A phenylalanine on a target helix, next to a valine and a turn away from a leucine, gave this site its character: a hydrophobic patch with aspartate and asparagine side chains at its edges. The target was a STAS/SEC14 domain-containing protein from Flavobacteriaceae, and the sequence may represent just one domain of it.

Target sequence: MGKVLTYPFGKITIYDNYLIAVMNEGVTILPELNDVLENISNDYFSGKNFVYITHRLNSYAVDPNIYFRTSKIENLVGFAVVSGKKIVIDNTDLESVFLSKPFKTYNNLDEAIKWANDLCES

The starting design, a 64-residue minibinder: MTEEEFIAVLDRLKEARLQSPEPATEEERRELKQLTREYKKENGEVSSRVIRLLKQVFSLFFNN

Predicted structure:
């Protein structure tokens, strides 16, 4: 059972090797999210690697500049986007240019979790 | 490259894609990604104006 952290922009659930973020409908994800992510890295993933999984159940906007700081979080070892929606897939090509970590897209959450666990075993 | 120079390049690429009946090639997609990487590396954080244009251009290159 993962620990749920609730924010104005969405919810983040913490697991052993990954977190799952679900962002609220209509928000714009801004660079300030990195403050939250850095705190999560320090508070829940100190001394271990983790994967960020975003489960894009809602429509929201991402400022790709967010990934500049995200790329500098040393124990963040991968980033996965889960959605079957075409619009989400189209945006990920630009997003992937801004993130200097492994970046994957999946149609279901189970595949992303498997990838996260595999990446953290290395 | 300056912000204004990059915008001019992106505008030209946008117009070329809108005029073309053919989808962008993998080489063209790779070149767009590389150009964007180089701009970002040189300039750091990218302005909202450039981000909006990048989203339009990437949609045209990757949705077709």
């Amino acid at each position: 059972m993962g620990k749920v952290l609730t924010y104005p922009f969405g919810k983040i659930t913490i697991y052993d090797n990954y977190l799952i973020a679900v962002m609220n409908e209509g928000v714009t994800i801004l660079p300030e999210l990195n403050d939250v992510l850095e705190n999560i890295s320090n508070d829940y993933f100190s001394g271990k690697n983790f994967v960020y999984i975003t489960h894009r159940l809602n429509s929201y906007a991402v400022d790709p500049n967010i990934y500049f700081r995200t790329s500098k979080i040393e124990n963040l070892v991968g980033f996965a986007v889960v959605s079957g929606k075409k619009i989400v897939i189209d945006n990920t090509d630009l997003e992937s240019v801004f993130l200097s970590k492994p970046f994957k897209t999946y149609n279901n959450l189970d595949e992303a979790i498997k990838w996260a666990n595999d990446l953290c075993e290395s | 490259m300056t912000e204004e120079e990059f915008i001019a390049v992106l505008d030209r690429l946008k117009e070329a894609r809108l005029q073309s009946p053919e989808p962008a090639t993998e080489e063209e997609r790779r070149e767009l990604k590389q150009l964007t990487r180089e701009y970002k590396k040189e300039n750091g954080e990218v302005s909202s104006r450039v981000i909006r244009l990048l989203k339009q251009v990437f949609s045209l290159f990757f949705n077709n």

In the starting model, the binder's second and third helices and the loop between them faced target Asp93, Leu94, Val97 and Phe98, along with the stretch around target Pro64 and Asn65. Every structure and outcome here came from prediction, and none was measured. Each trial made one or more swaps in the baseline, meaning the best design up to that point.

## Trial 1: Phe58Leu

Phe58Leu scored far below the baseline. Binder Phe58, on the third helix, had rested against target Asp93, Leu94 and Val97, and with leucine there the binder could not be placed reliably. Leucine is still hydrophobic, so the loss probably reflected the size or flat shape of the missing ring.

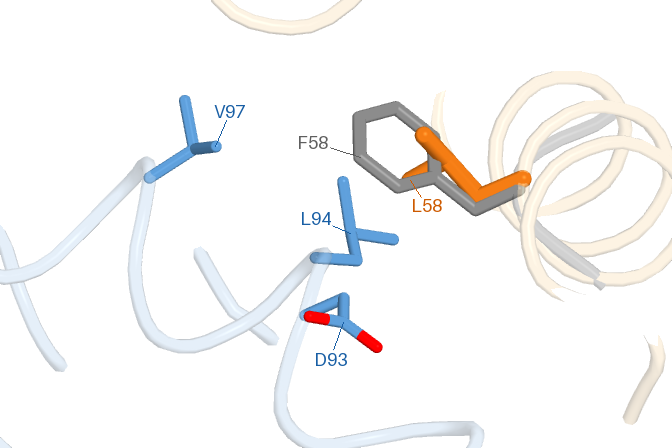
Phe58Leu laid onto the baseline pose, with the old side chain in gray, the new one in orange, and target Asp93, Leu94 and Val97 in blue. These views use one predicted model apiece and draw its polar contacts as dashes; the text goes by what most predictions agree on, which may be fewer bonds.

## Trial 2: Lys33Arg/Ile51Arg

With Lys33Arg/Ile51Arg, predicted affinity was much lower. Binder Lys33, on the second helix, had formed a salt bridge with target Asp93 and leaned on Val97, while binder Ile51, on the third, met target Pro64 and Phe98. No trustworthy complex emerged. Arginine preserves the charge at 33 but brings one into nonpolar surroundings at 51, making the latter swap the likelier cause, though neither was tested alone.

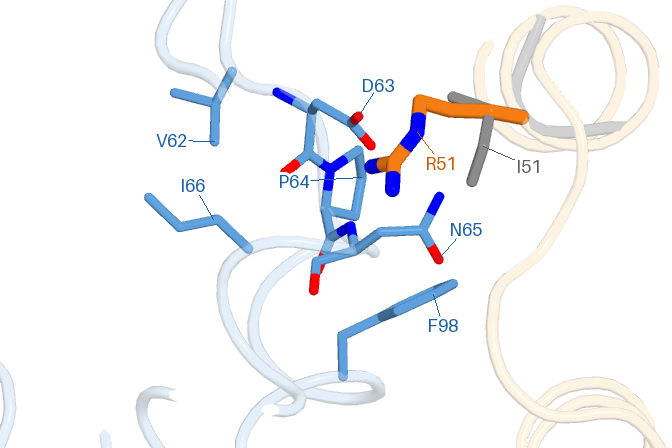
Ile51Arg superimposed on the baseline pose, near target Pro64, Asn65 and Phe98.

## Trial 3: Lys40Arg/Leu54Phe

Lys40Arg/Leu54Phe was computed to be unfavorable. On the second helix, Arg40 kept the lysine's contact with target Phe98, hydrogen-bonded to its backbone and reached target Phe68. On the third, Phe54 extended the leucine's contact with target Leu94 to Val97 and Phe98, and binder Arg37 also settled against Val97.

Elsewhere, however, binder Phe58 lost target Val97, binder Phe62 lost target Asp93, and binder Lys55 gave up its hydrogen bond to the backbone of target Val62. The larger side chains may have made their new contacts at the cost of unseating the third helix.

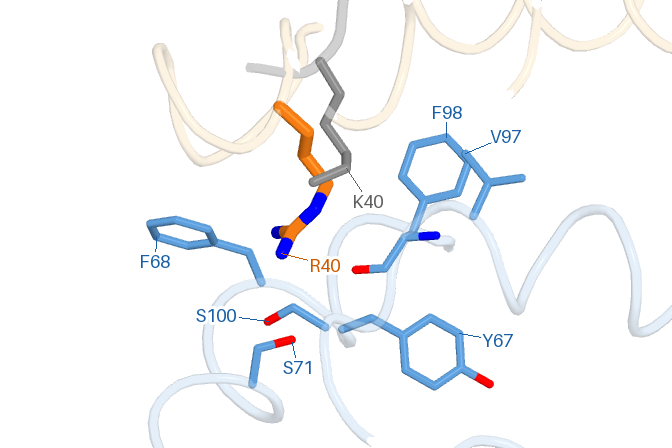
Lys40Arg among target Phe68, Val97 and Phe98.

## Trial 4: Phe58Val/Asn63His

The Phe58Val/Asn63His variant scored far below the baseline. It removed both the ring lying against target Leu94 and Val97 and the asparagine hydrogen-bonded to target Asp90, and its position on the target was uncertain. Given the first trial, the small valine could have been enough to explain this, although the histidine's share was unknown.

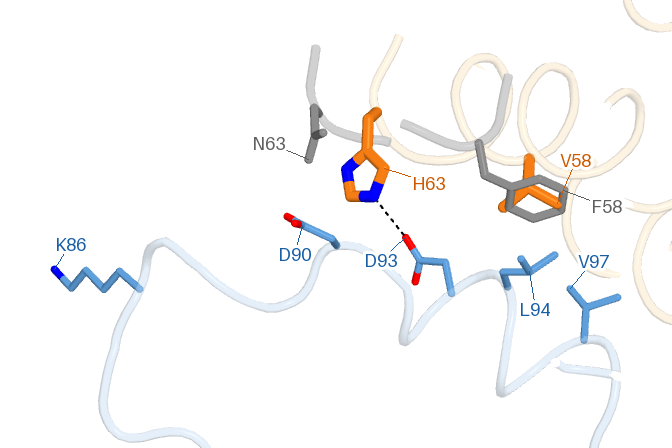
Phe58Val/Asn63His with target Asp90, Asp93, Leu94 and Val97.

## Trial 5: Phe62His

Phe62His left predicted affinity about the same. Near the end of the third helix, binder Phe62 had lain against target Asp93. Histidine kept that contact, added a hydrogen bond to the carboxylate and touched target Asp90, while binder Asn63 lost its own bond to Asp90. The exchange appeared to be even, and phenylalanine stayed.

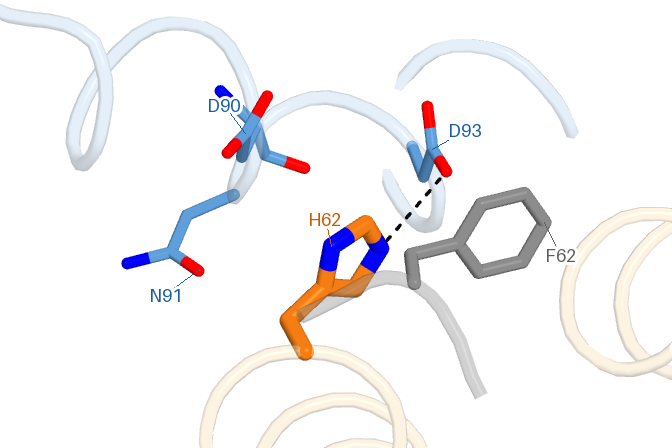
Phe62His beside target Asp90, Asn91 and Asp93.

## Trial 6: Phe58Ile

Phe58Ile was computed to be strongly unfavorable. In place of the ring's contacts with target Asp93, Leu94 and Val97, the prediction offered no dependable arrangement. Isoleucine thus followed leucine and valine, suggesting that a branched aliphatic group could not cover this surface as phenylalanine did.

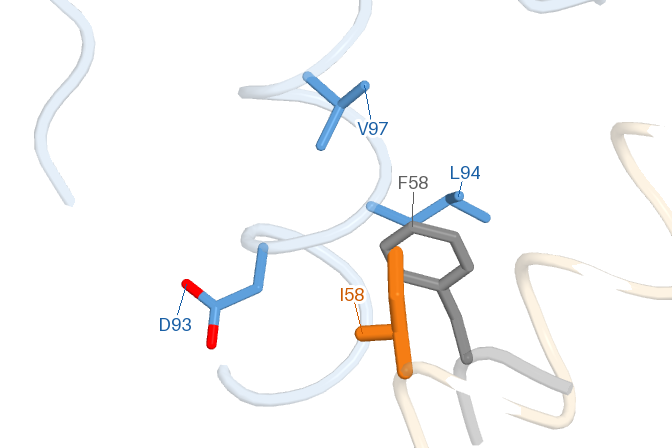
Phe58Ile with target Asp93, Leu94 and Val97.

## Trial 7: Lys55Gln

Lys55Gln scored about level with the baseline and was not kept. The lysine, on the third helix, had donated a hydrogen bond to the backbone of target Val62, whereas glutamine only grazed Val62 and Leu94. That bond apparently contributed little, as is common where water competes for the same groups.

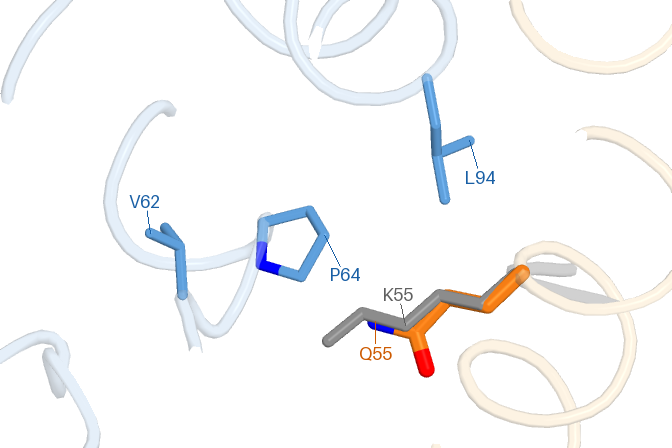
Lys55Gln near target Val62, Pro64 and Leu94.

## Trial 8: Leu54Asp

Predicted affinity was far lower for Leu54Asp. The leucine had sat against target Leu94, and the variant found no convincing placement. Burying a short carboxylate against hydrocarbon strips away its water without supplying a partner, which plausibly accounted for the loss.

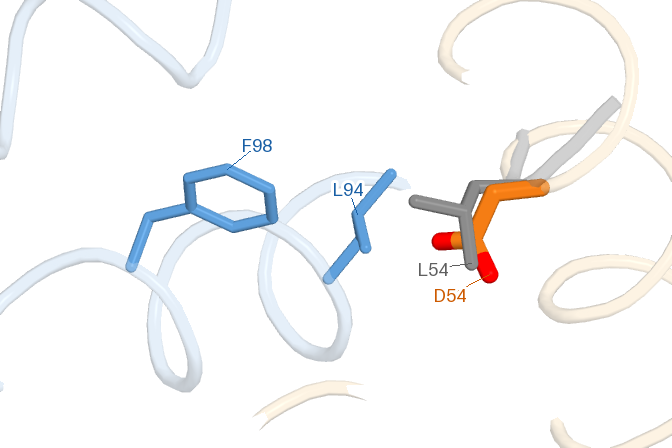
Leu54Asp overlaid on the baseline pose, with target Leu94 and Phe98.

## Trial 9: Val46Asn

Val46Asn scored below the baseline. From the binder's loop, Val46 had made a backbone hydrogen bond to target Asn65 and nestled against target Phe98. The variant's binding mode was unresolved. Asparagine could in principle make the same backbone bond, so the likelier problem was a polar amide beside the aromatic ring.

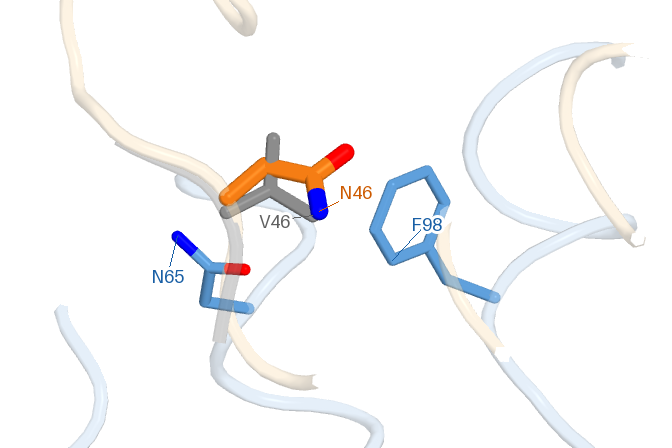
Val46Asn with target Asn65 and Phe98.

## Trial 10: Lys33Tyr/Phe58Tyr

Together, Lys33Tyr/Phe58Tyr were computed to be highly unfavorable. The first swap removed the charge that paired with target Asp93, and the second added a hydroxyl to the ring beside target Leu94 and Val97. Either could have done harm, and the modelled complex was too uncertain to separate them.

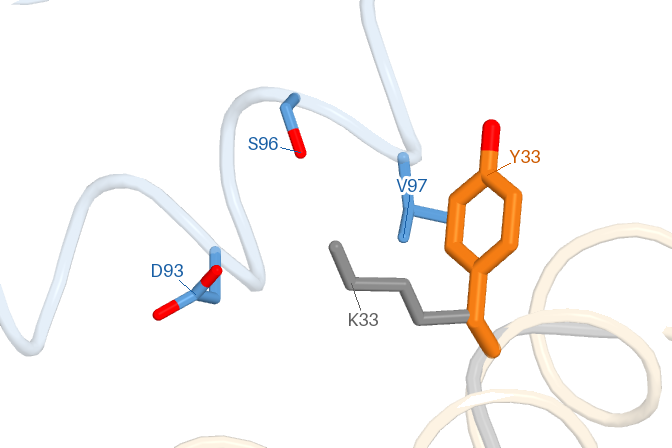
Lys33Tyr laid onto the baseline pose, beside target Asp93, Ser96 and Val97.

## Trial 11: Phe62Asn

Phe62Asn was computed to be roughly neutral and was not carried forward. Where the ring had rested on target Asp93, asparagine hydrogen-bonded to that residue and to the backbone of target Asp90. Binder Asn63 again lost its bond to Asp90. This acidic edge seemed to accept a polar partner as readily as an aromatic one.

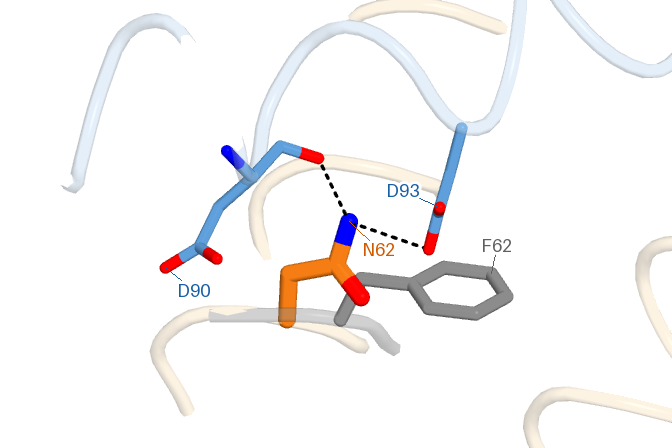
Phe62Asn next to target Asp90 and Asp93.

## Trial 12: Arg37Tyr

Arg37Tyr scored above the starting design and became the baseline. At this position on the second helix, arginine and tyrosine alike only brushed target Val97, so the contacts did not explain the gain.

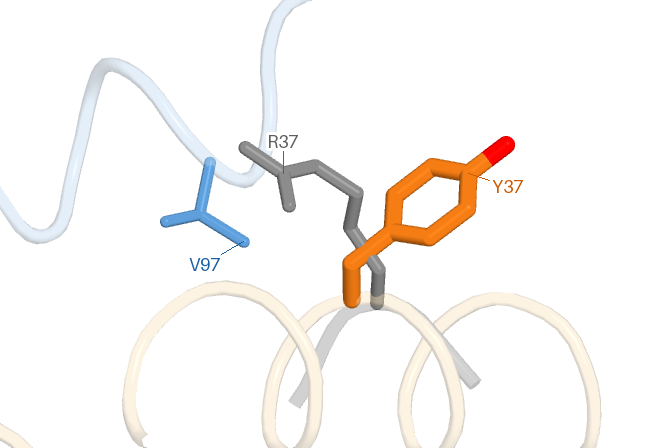
Arg37Tyr beside target Val97.

## Trial 13: Glu45Arg/Leu54Phe

Glu45Arg/Leu54Phe scored far below the new baseline. Binder Glu45, in the loop, had lain against target Asn65, and binder Leu54 against target Leu94. After the charge reversal and the added bulk, no reliable interface was predicted. Phe54 had now appeared in two losing pairs, which hinted at crowding without isolating it as the cause.

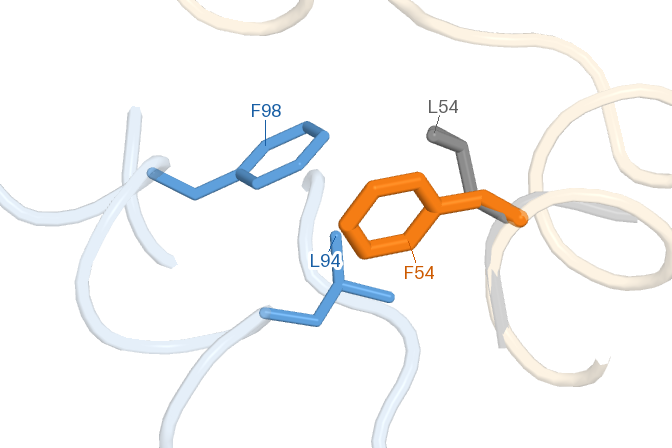
Leu54Phe superimposed on the baseline pose, with target Leu94 and Phe98.

## Trial 14: Lys40Glu/Glu45Asp

For Lys40Glu/Glu45Asp, predicted affinity was much lower. Glu40 still met target Phe98, Asp45 replaced the glutamate's packing against target Asn65 with a hydrogen bond, and binder Asn63 lost its bond to target Asp90. These modest changes hardly accounted for so large a drop. A carboxylate beside Phe98 may have been costly, but so may the shorter side chain at 45.

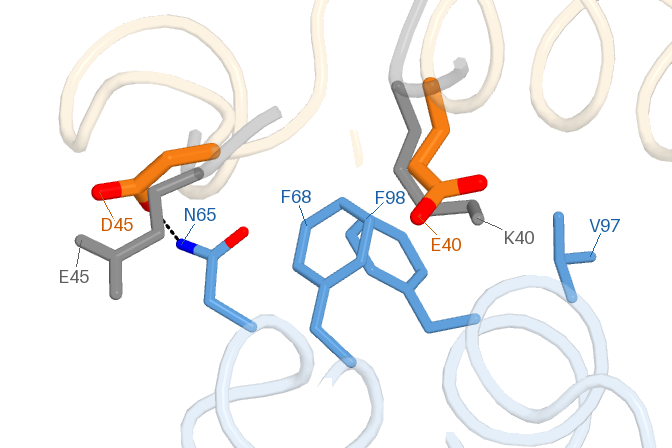
Lys40Glu/Glu45Asp with target Asn65, Phe68, Val97 and Phe98.

## Trial 15: Lys40Leu/Lys55Asp

Lys40Leu/Lys55Asp was computed to be favorable, and both swaps joined Tyr37 in the baseline. Lys40 had contacted only target Phe98, whereas leucine fitted against Phe68, Val97 and Phe98. Asp55 gave up the bond to the backbone of target Val62 and merely skimmed Leu94. Meanwhile, binder Glu45 gained contact with target Phe68, and binder Ile51 drew away from target Phe98.

An uncharged side chain in that hydrophobic cluster was the most plausible source of the gain, particularly as position 55 had been indifferent to glutamine. Still, the two swaps were never separated.

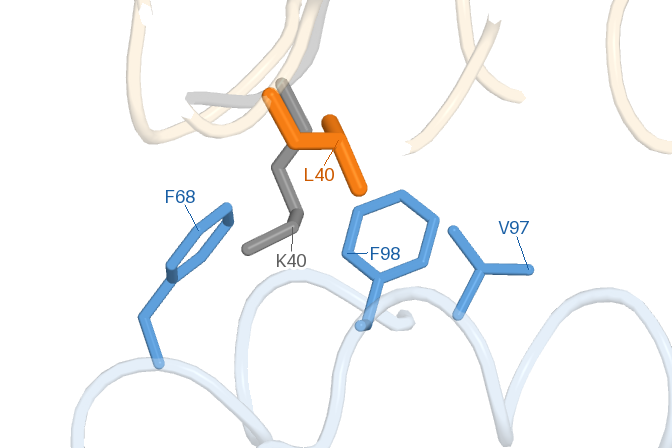
Lys40Leu among target Phe68, Val97 and Phe98.

## Trial 16: Asn63Tyr

With Asn63Tyr, predicted affinity was essentially unchanged. In this baseline, Asn63 at the tip of the third helix scarcely reached target Asp90. Tyrosine made fuller contact with it, but extra packing at that polar margin seemed to be worth little, and asparagine remained.

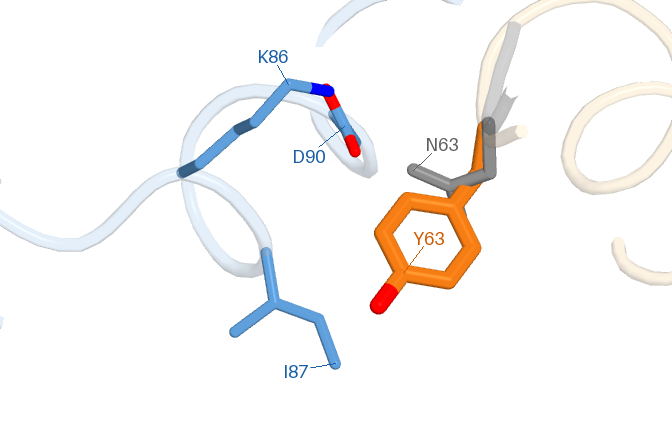
Asn63Tyr near target Lys86, Ile87 and Asp90.

## Trial 17: Asp55Pro

Asp55Pro scored on a par with the baseline, so aspartate stayed. Proline turned a glancing approach to target Leu94 into a closer nonpolar contact. Its tendency to strain a helix may have offset that, or the position may simply have mattered little.

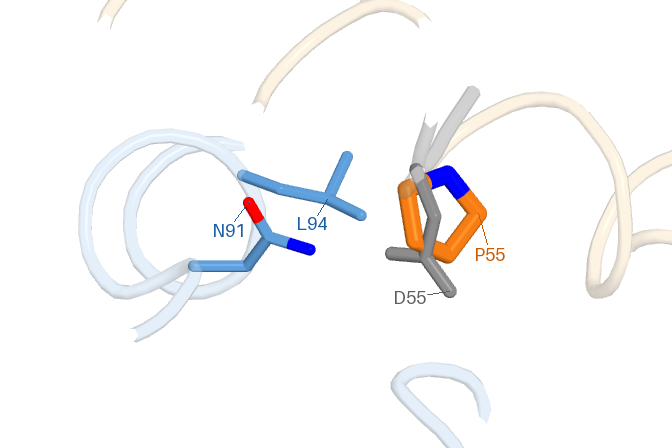
Asp55Pro with target Asn91 and Leu94.

## Trial 18: Tyr37Arg

Predicted affinity was higher with Tyr37Arg, and the swap was kept. It restored the starting residue, reversing trial 12, and once more both side chains made only marginal contact with target Val97. The preference might have depended on Leu40, now a helical turn away, but the contacts explained neither result.

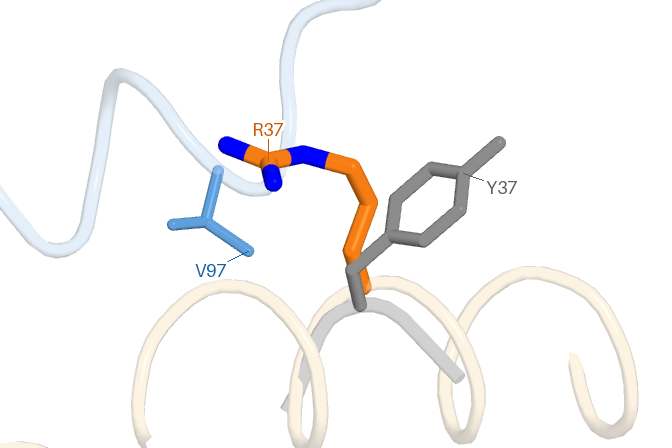
Tyr37Arg beside target Val97.

## The best design

The best design was that of trial 18, which differed from the start only by Lys40Leu/Lys55Asp. It scored far above the starting design, and its interface was predicted with confidence.

Final sequence: MTEEEFIAVLDRLKEARLQSPEPATEEERRELKQLTREYLKENGEVSSRVIRLLDQVFSLFFNN

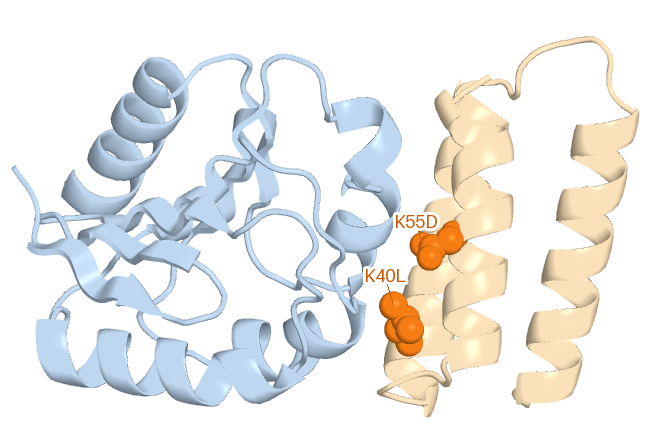
The whole final complex, with the target in pale blue, the binder in pale orange, and the changed side chains, Leu40 and Asp55, as orange spheres.

## What the target wanted

The predictions favored a binder that covered target Leu94, Val97, Phe98 and Phe68 with well-fitted nonpolar side chains. The clearest preference was for phenylalanine at binder position 58, where neither leucine nor isoleucine could stand in. Around it, the best design had leucine at 54, valine at 46 and leucine at 40, although the evidence for Leu40 came from a paired swap.

Further out, binder Ile51 met target Pro64, binder Thr36 met target Val97, and binder Lys33 paired with target Asp93. Binder Glu45 and the backbone of Val46 engaged target Asn65. These contacts looked worth preserving, though none was tested in isolation. Binder positions 55, 62 and 63 tolerated quite different side chains, and position 37 showed no consistent preference.

The predictions disfavored smaller aliphatic residues at 58, a carboxylate at 54 and a polar amide at 46. With less certainty, because the swaps came in pairs, they also argued against arginine at 51, phenylalanine at 54, arginine or glutamate at 40, and replacing Lys33 or Glu45. Added hydrogen bonds at the acidic edge brought no computed gain, and fit over the hydrophobic patch appeared to matter more.